The target is a DNA-binding transcriptional regulator of the HxlR family, from Actinomycetes. Its binding site is mostly helical, with adjoining loops and a little strand. The binder is a 71-residue minibinder. All structures and outcomes here are computed by a structure prediction model, and real binding may differ.

Target sequence: MSDERRPGRQVSVNEVLARAGDVREAFDTIANTWSLLILLALRGGTLRYNELKRTVGGVSERRLSQTLKMLERDGVVDRKLVRSIPSHVEYSLTPTGEVVVDSLGELLTTIIGFSPQVAAARRRYDEKQTQAQENPEQSA

Starting binder: SAEDEEFWQLQLLKLFVAVWRGDEAGARAALEELERRLPDDPRVRYKRELYDENGGSLVEWARRLRERRAQ

Predicted complex (target, then binder):
Amino acid sequence: MSDERRPGRQVSVNEVLARAGDVREAFDTIANTWSLLILLALRGGTLRYNELKRTVGGVSERRLSQTLKMLERDGVVDRKLVRSIPSHVEYSLTPTGEVVVDSLGELLTTIIGFSPQVAAARRRYDEKQTQAQENPEQSA
Amino acid sequence: SAEDEEFWQLQLLKLFVAVWRGDEAGARAALEELERRLPDDPRVRYKRELYDENGGSLVEWARRLRERRAQ
Repeated sequence: MSDERRPGRQVSVNEVLARAGDVREAFDTIANTWSLLILLALRGGTLRYNELKRTVGGVSERRLSQTLKMLERDGVVDRKLVRSIPSHVEYSLTPTGEVVVDSLGELLTTIIGFSPQVAAARRRYDEKQTQAQENPEQSA
Repeated sequence: SAEDEEFWQLQLLKLFVAVWRGDEAGARAALEELERRLPDDPRVRYKRELYDENGGSLVEWARRLRERRAQ
């Protein structure tokens, strides 16, 4: 039980906005394509840096290193220096990271399952926009 | 090309989700789509190598990886 939530303490609008900013920053780190691919690859187990780069495929060294640092900073990925010479660094999911990846996997499964419906909806929308442009007087 | 990279990323996401779920048919389908669209891509050839080395299954590749790393 934390004493930080004592009765009668008011939470300012600035404190609420700061917490929302932290949540948004973590979400932006996790929800980009490279982060998703890295997290899903690590769901399979602990990987060395070069194994991870090869498993994800197409990510630059700079992007991979930056993304791993951000995920480590957010407590989602563990980095373990196994040996300095020759360099051997391993990456794995933290317990928090495992929960996050499981939730992301379920969401991605749902999105993938809706792909045909999304495509159909987009086609209907685009057809209505094309018809409106071709016949403005009738669309009025 | 930019369209090839977008296709690679989409199919790779599908592949990893299928592997994560133990969905053999889904994993095979994603690999086959990559091979149809990007037959000369070294990244795709590597995924085929993993598939072949693990009894025709990327799900089995992931299972073996988890068991190896857990020890």

On the target, the site includes a largely hydrophobic helical stretch from T33 to A41, a loop around G44 to L47, the segment from E51 to G58, and a helical face from D102 to I112. Each mutant is made from the best design so far and compared with it, and all edits are to the binder.

Is Q9N predicted to weaken or strengthen the binder's grip on the target?

Result: It weakens the predicted grip. Q9, in the binder's first helix, rests against target T33 and W34. With asparagine, the model cannot place the binder confidently. The amide is retained but the side chain is shorter, so reach may matter here.

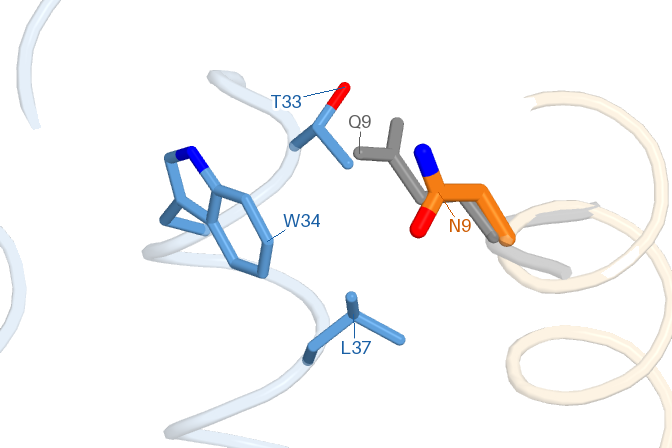
Q9N near target T33, W34 and L37, with the old side chain gray, the new one orange and target residues blue. Dashes in these pictures mark polar contacts in a single prediction; some don't hold up in repeat predictions, and the text doesn't count them.

Would you classify the mutant with L12R and F16L as affinity-enhancing, affinity-reducing or neutral in the model?

Result: Strongly affinity-reducing, as predicted. Both positions lie in helix 1, where L12 meets target L37 and V56, and F16 covers target L37, L40, A41 and T55. The mutant has no reliable pose. Burying arginine's charge in this greasy patch could be costly, though the pair cannot separate the two edits.

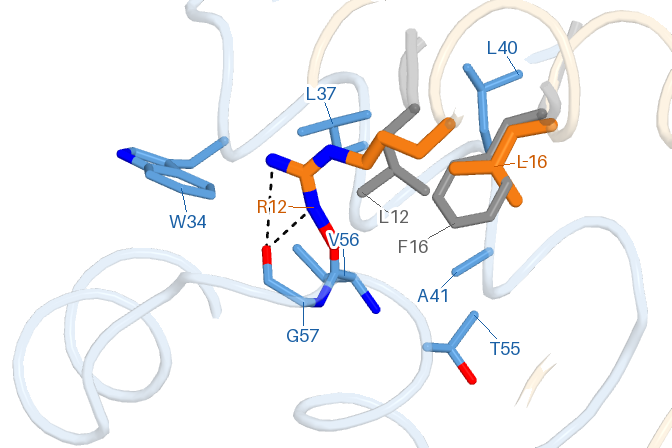
L12R and F16L beside target L37, L40, A41, T55 and V56.

With F16L alone, is the mutant expected to bind less well than the best design so far?

Result: No, it is expected to bind about as well, and the starting design stays. Leucine keeps only target L40 from the ring's partners, while binder L13 picks up target L108. Since the smaller hydrophobe is tolerated, L12R probably drove the previous loss.

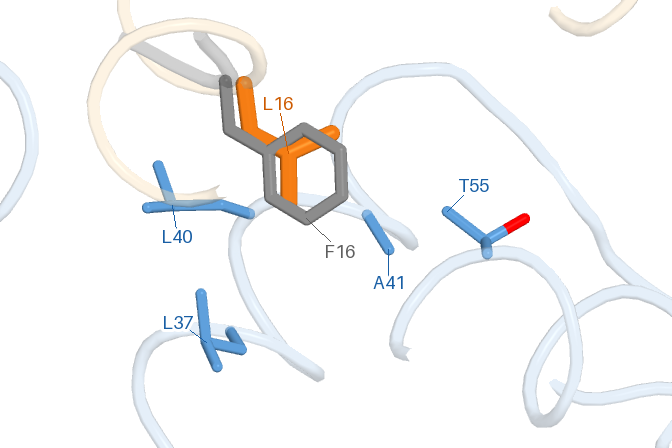
F16L facing target L37, L40, A41 and T55.

Claim: the mutant with F16L and K47H has about the same predicted affinity as the best design so far. True or false?

Result: False; it is predicted to bind better, and both edits carry forward. In helix 3, histidine keeps lysine's hydrogen bond to the backbone of target T55 and also lies against that residue. L16 touches target L37, L40 and A41, and binder R68 gains a hydrogen bond to the target's T46 backbone. F16L alone was neutral, which points to K47H, perhaps because a compact ring can both bond and pack.

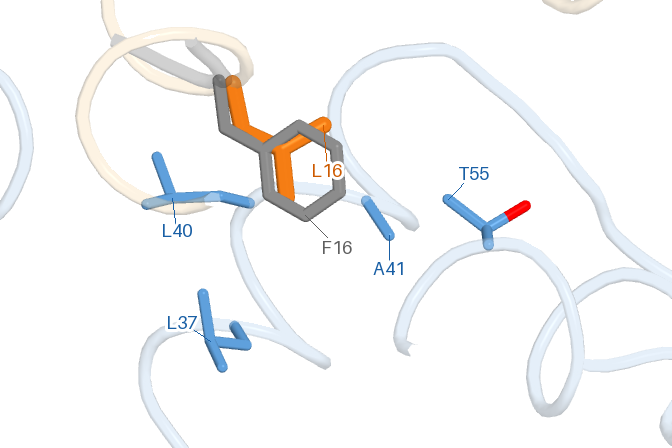
F16L in this double mutant, with target L37, L40, A41 and T55.

Which direction does predicted affinity move with W20Q?

Result: It stays about level, and the edit is not kept. W20, in helix 1, spreads over target R43, D102, G105 and E106 and hydrogen-bonds to D102. Glutamine keeps that bond and the contact with target R43, while binder R21 gains a hydrogen bond to target T109. Polar contacts may make up for the missing ring.

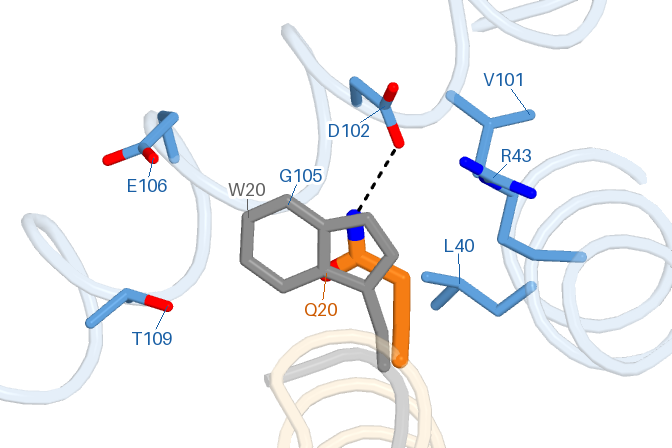
W20Q near target R43, D102, G105 and E106.

Is the mutant with R21Q and L65A an upgrade or a downgrade for predicted binding?

Result: A large predicted downgrade. At position 21 in helix 1, simple contact with target T109 becomes a hydrogen bond. In helix 4, however, alanine loses leucine's hold on target G44, G45 and L47. Binder R68 also loses its bond to target T46 and its salt bridge to target E51. A loosened helix 4 is a plausible cause, but neither edit is tested alone.

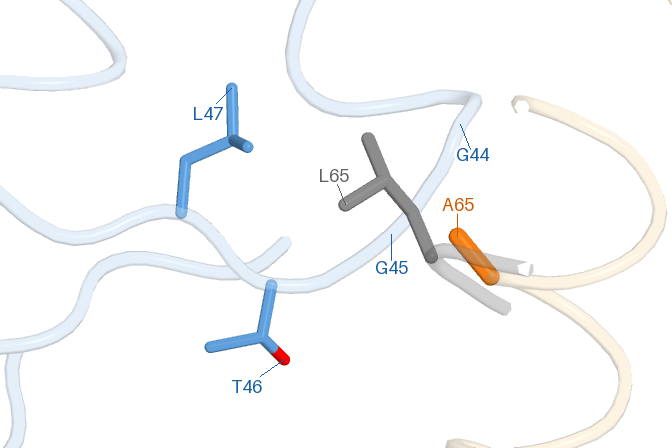
L65A beside target G44, G45, T46 and L47.

Does R43E loosen or tighten the binder's modelled grip?

Result: It greatly loosens the modelled grip. Binder R43, in helix 3, sits against target G57. Glutamate keeps that contact and adds a hydrogen bond to the target's G58 backbone, and helix 1 gains some packing. Yet binder L65 leaves target L47, and binder R68 lets go of target T46 and E51. The charge reversal may shift the binder at the expense of helix 4.

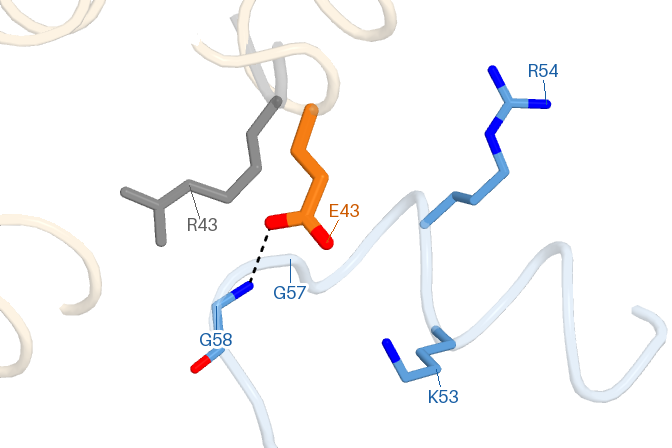
Binder R43E near target K53, R54, G57 and G58.

How would you classify the predicted effect of R43N, Y46W, R66L and R69S together: affinity-enhancing, affinity-reducing or neutral?

Result: Predicted to be strongly affinity-reducing. Beforehand, binder R43 and Y46 in helix 3 meet target G57 and R54 respectively. In helix 4, R69 touches target T46, and R66 lies near the like-charged target R43. Removing that repulsion might seem helpful, but no confident placement emerges, and blame cannot be assigned to one edit.

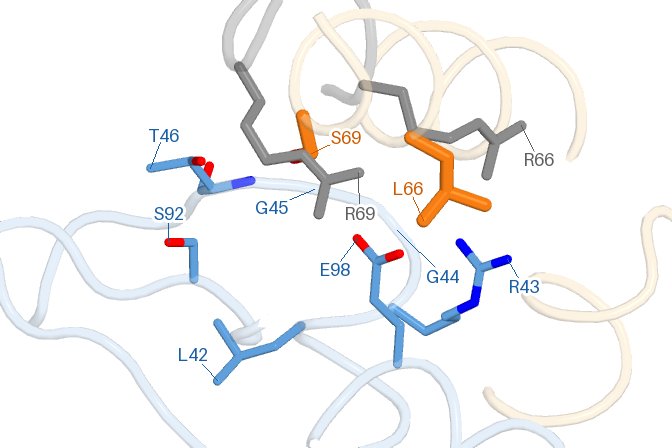
R66L and R69S laid onto the earlier design's pose, near target R43, G44, G45 and T46.

Is the H47Y mutant predicted to bind less well than the best design so far?

Result: Yes, less well in the prediction. Tyrosine, like histidine, lies against target T55 and hydrogen-bonds to its backbone, so the contacts do not explain the drop. The longer ring may simply fit less comfortably.

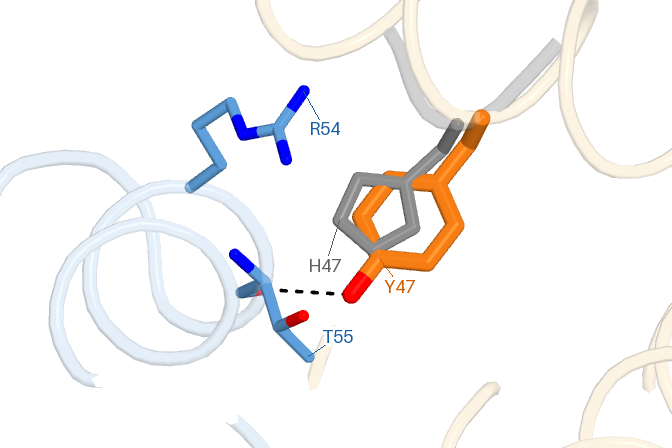
H47Y beside target R54 and T55.

Claim: the R43L mutant and the best design so far are expected to bind about equally. True or false?

Result: False; the mutant is expected to bind far worse. With leucine replacing the arginine that meets target G57, the model finds no dependable pose. Both an acidic and a hydrophobic replacement fare badly, suggesting that arginine's length or positive charge matters.

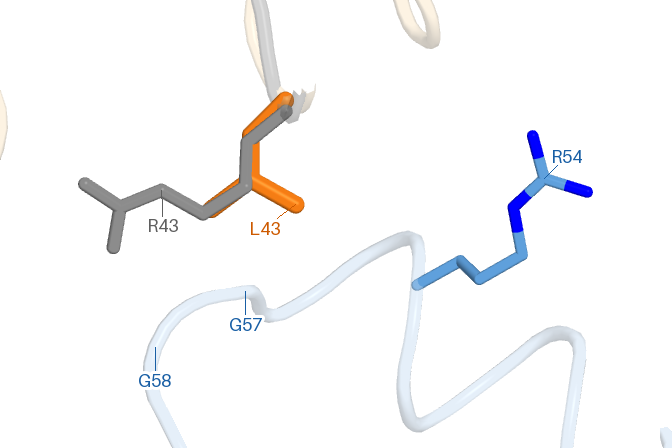
Binder R43L near target R54, G57 and G58.

Which way does L58F move the computed affinity?

Result: Upward in the computation, and the edit carries forward. Position 58 is in helix 4, and neither leucine nor phenylalanine makes steady contact with the target. The contacts offer no explanation, though the ring might improve the binder's own packing.

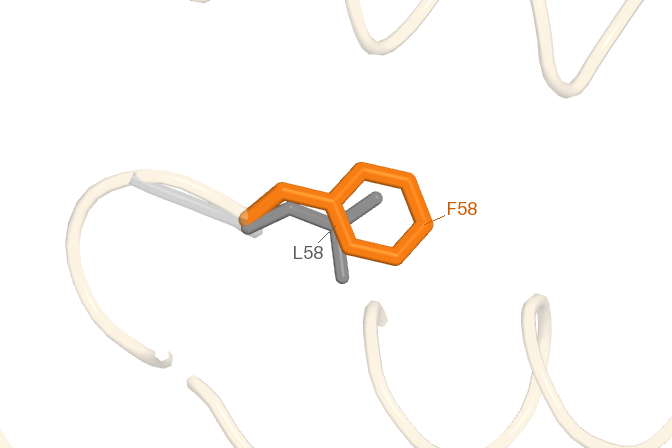
L58F, with no target residue close enough to be drawn.

For expected binding, do V17Q, W20H, R43S and H47Q together make an upgrade or a downgrade?

Result: A steep downgrade is expected. In helix 1, V17 nestles among target L40, L108 and I112, whereas glutamine instead hydrogen-bonds to target T109 and the G105 backbone. H20 retains only target R43, losing the bond to D102. Binder S43 adds a bond to the target's G58 backbone, and Q47 keeps the bond to target T55 without the packing. The new hydrogen bonds apparently cannot repay the lost packing and arginine, although no edit is isolated.

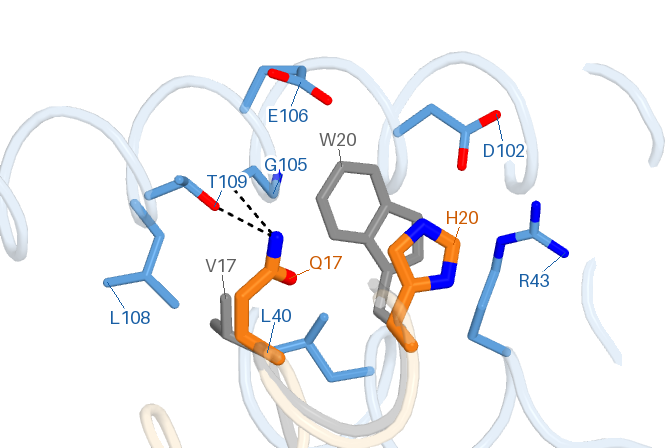
V17Q and W20H near target L40, R43, D102, G105, L108 and T109.

Would Q9M, Y46L, W61V and R68I together weaken or strengthen the predicted grip?

Result: They sharply weaken the predicted grip, leaving the binder's placement uncertain. They replace Q9 against target T33 and W34, Y46 against target R54, and helix 4's W61 against target T55. Isoleucine also cannot reproduce R68's salt bridge to target E51. Any of these could contribute.

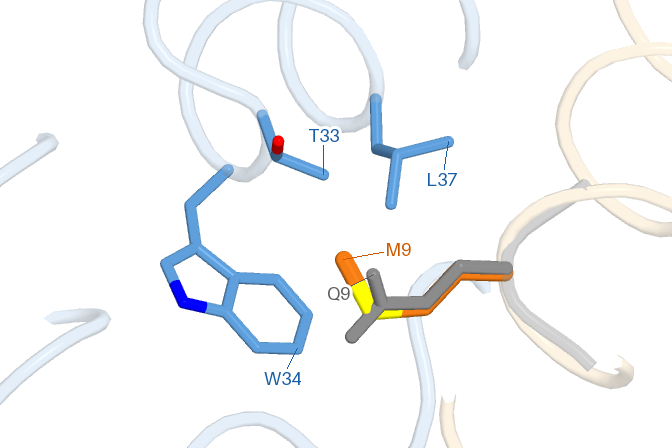
Q9M beside target T33, W34 and L37.

Is the mutant with L13F and L65V modelled as affinity-enhancing, affinity-reducing or neutral?

Result: It is modelled as strongly affinity-reducing. In helix 1, F13 adds target T33, L36 and L40 to leucine's partners, L37 and L108. V65 keeps target L47 and trades G44 for G45. Meanwhile, binder L16 loses target L37, and binder W61 loses target T55. The ring may crowd its neighbours, or valine may be too short; either way, extra contacts at one position guarantee nothing.

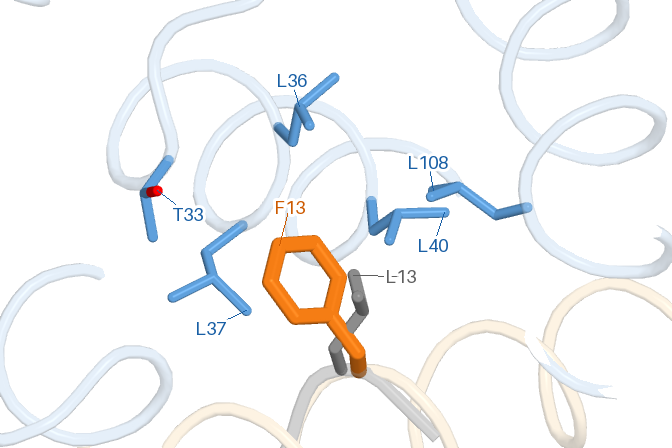
L13F among target T33, L36, L37, L40 and L108.

Does L50I leave predicted binding weaker than in the best design so far?

Result: No, predicted binding is about the same, and the edit is not kept. Neither side chain at this helix 3 position steadily touches the target. Elsewhere, binder A62 gains target G44, binder R69 loses target T46, and binder R68 nears the like-charged target R48, with little net effect.

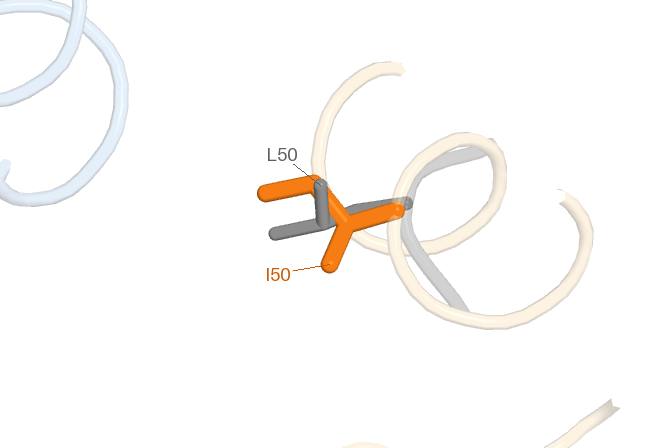
L50I, with no target residue near enough to show.

Claim: L10S, L15Q, V59L and R69G together leave predicted binding about unchanged. True or false?

Result: False; the mutant is predicted to bind better, and all four edits are kept. Positions 10 and 15 in helix 1 and 59 in helix 4 have no steady target contact before or after. G69 only grazes target T46, where arginine rested, and binder A62 gains target G44. These contacts do not clearly explain the gain, and no single edit can take credit.

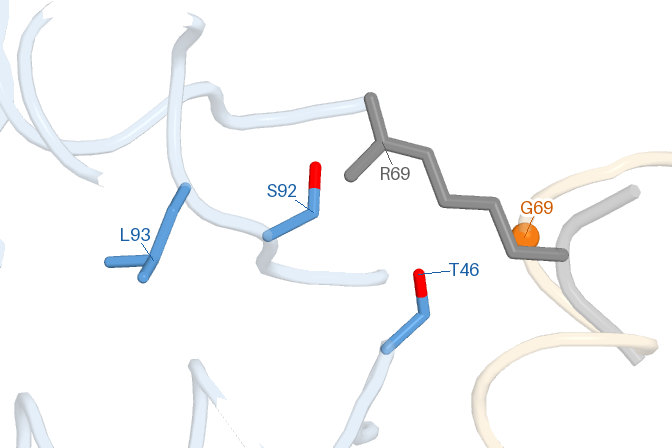
R69G near target T46, S92 and L93.

The best design overall carries L10S, L15Q, F16L, K47H, L58F, V59L and R69G. It is predicted to bind far better than the starting design, with a confidently modelled interface.

Final binder: SAEDEEFWQSQLLKQLVAVWRGDEAGARAALEELERRLPDDPRVRYHRELYDENGGSFLEWARRLRERGAQ

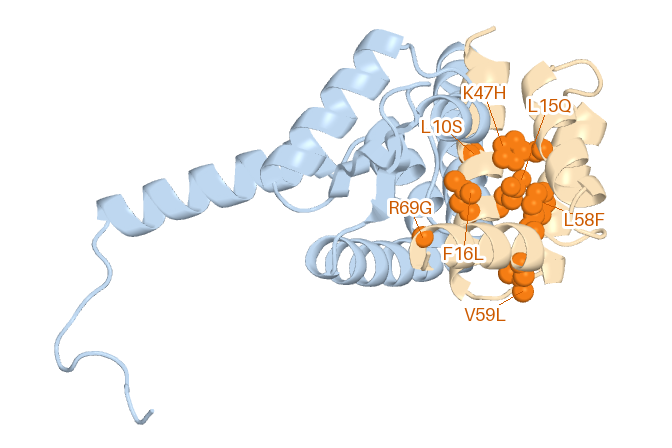
The final complex, with the target pale blue, the binder pale orange and side chains that differ from the start as orange spheres.

For this target, the predictions favor a hydrophobic face on helix 1, with binder L12, L13, L16 and V17 covering target L37, L40, V56, L108 and I112. Position 16 accepts leucine or phenylalanine, but a charge at 12 is probably best avoided. Glutamine is preferred to asparagine at 9, and position 20 accepts tryptophan or glutamine, both hydrogen-bonding to target D102.

In helix 3, the predictions favor arginine at 43, against target G57, and histidine at 47, against target T55. Avoid glutamate or leucine at the former and tyrosine at the latter. In helix 4, they favor F58, away from the interface, and appear to favor keeping L65 on the target's loop and R68 paired with target E51, though these two change only alongside other edits. Above all, be wary of gaining a local contact at the cost of established ones elsewhere.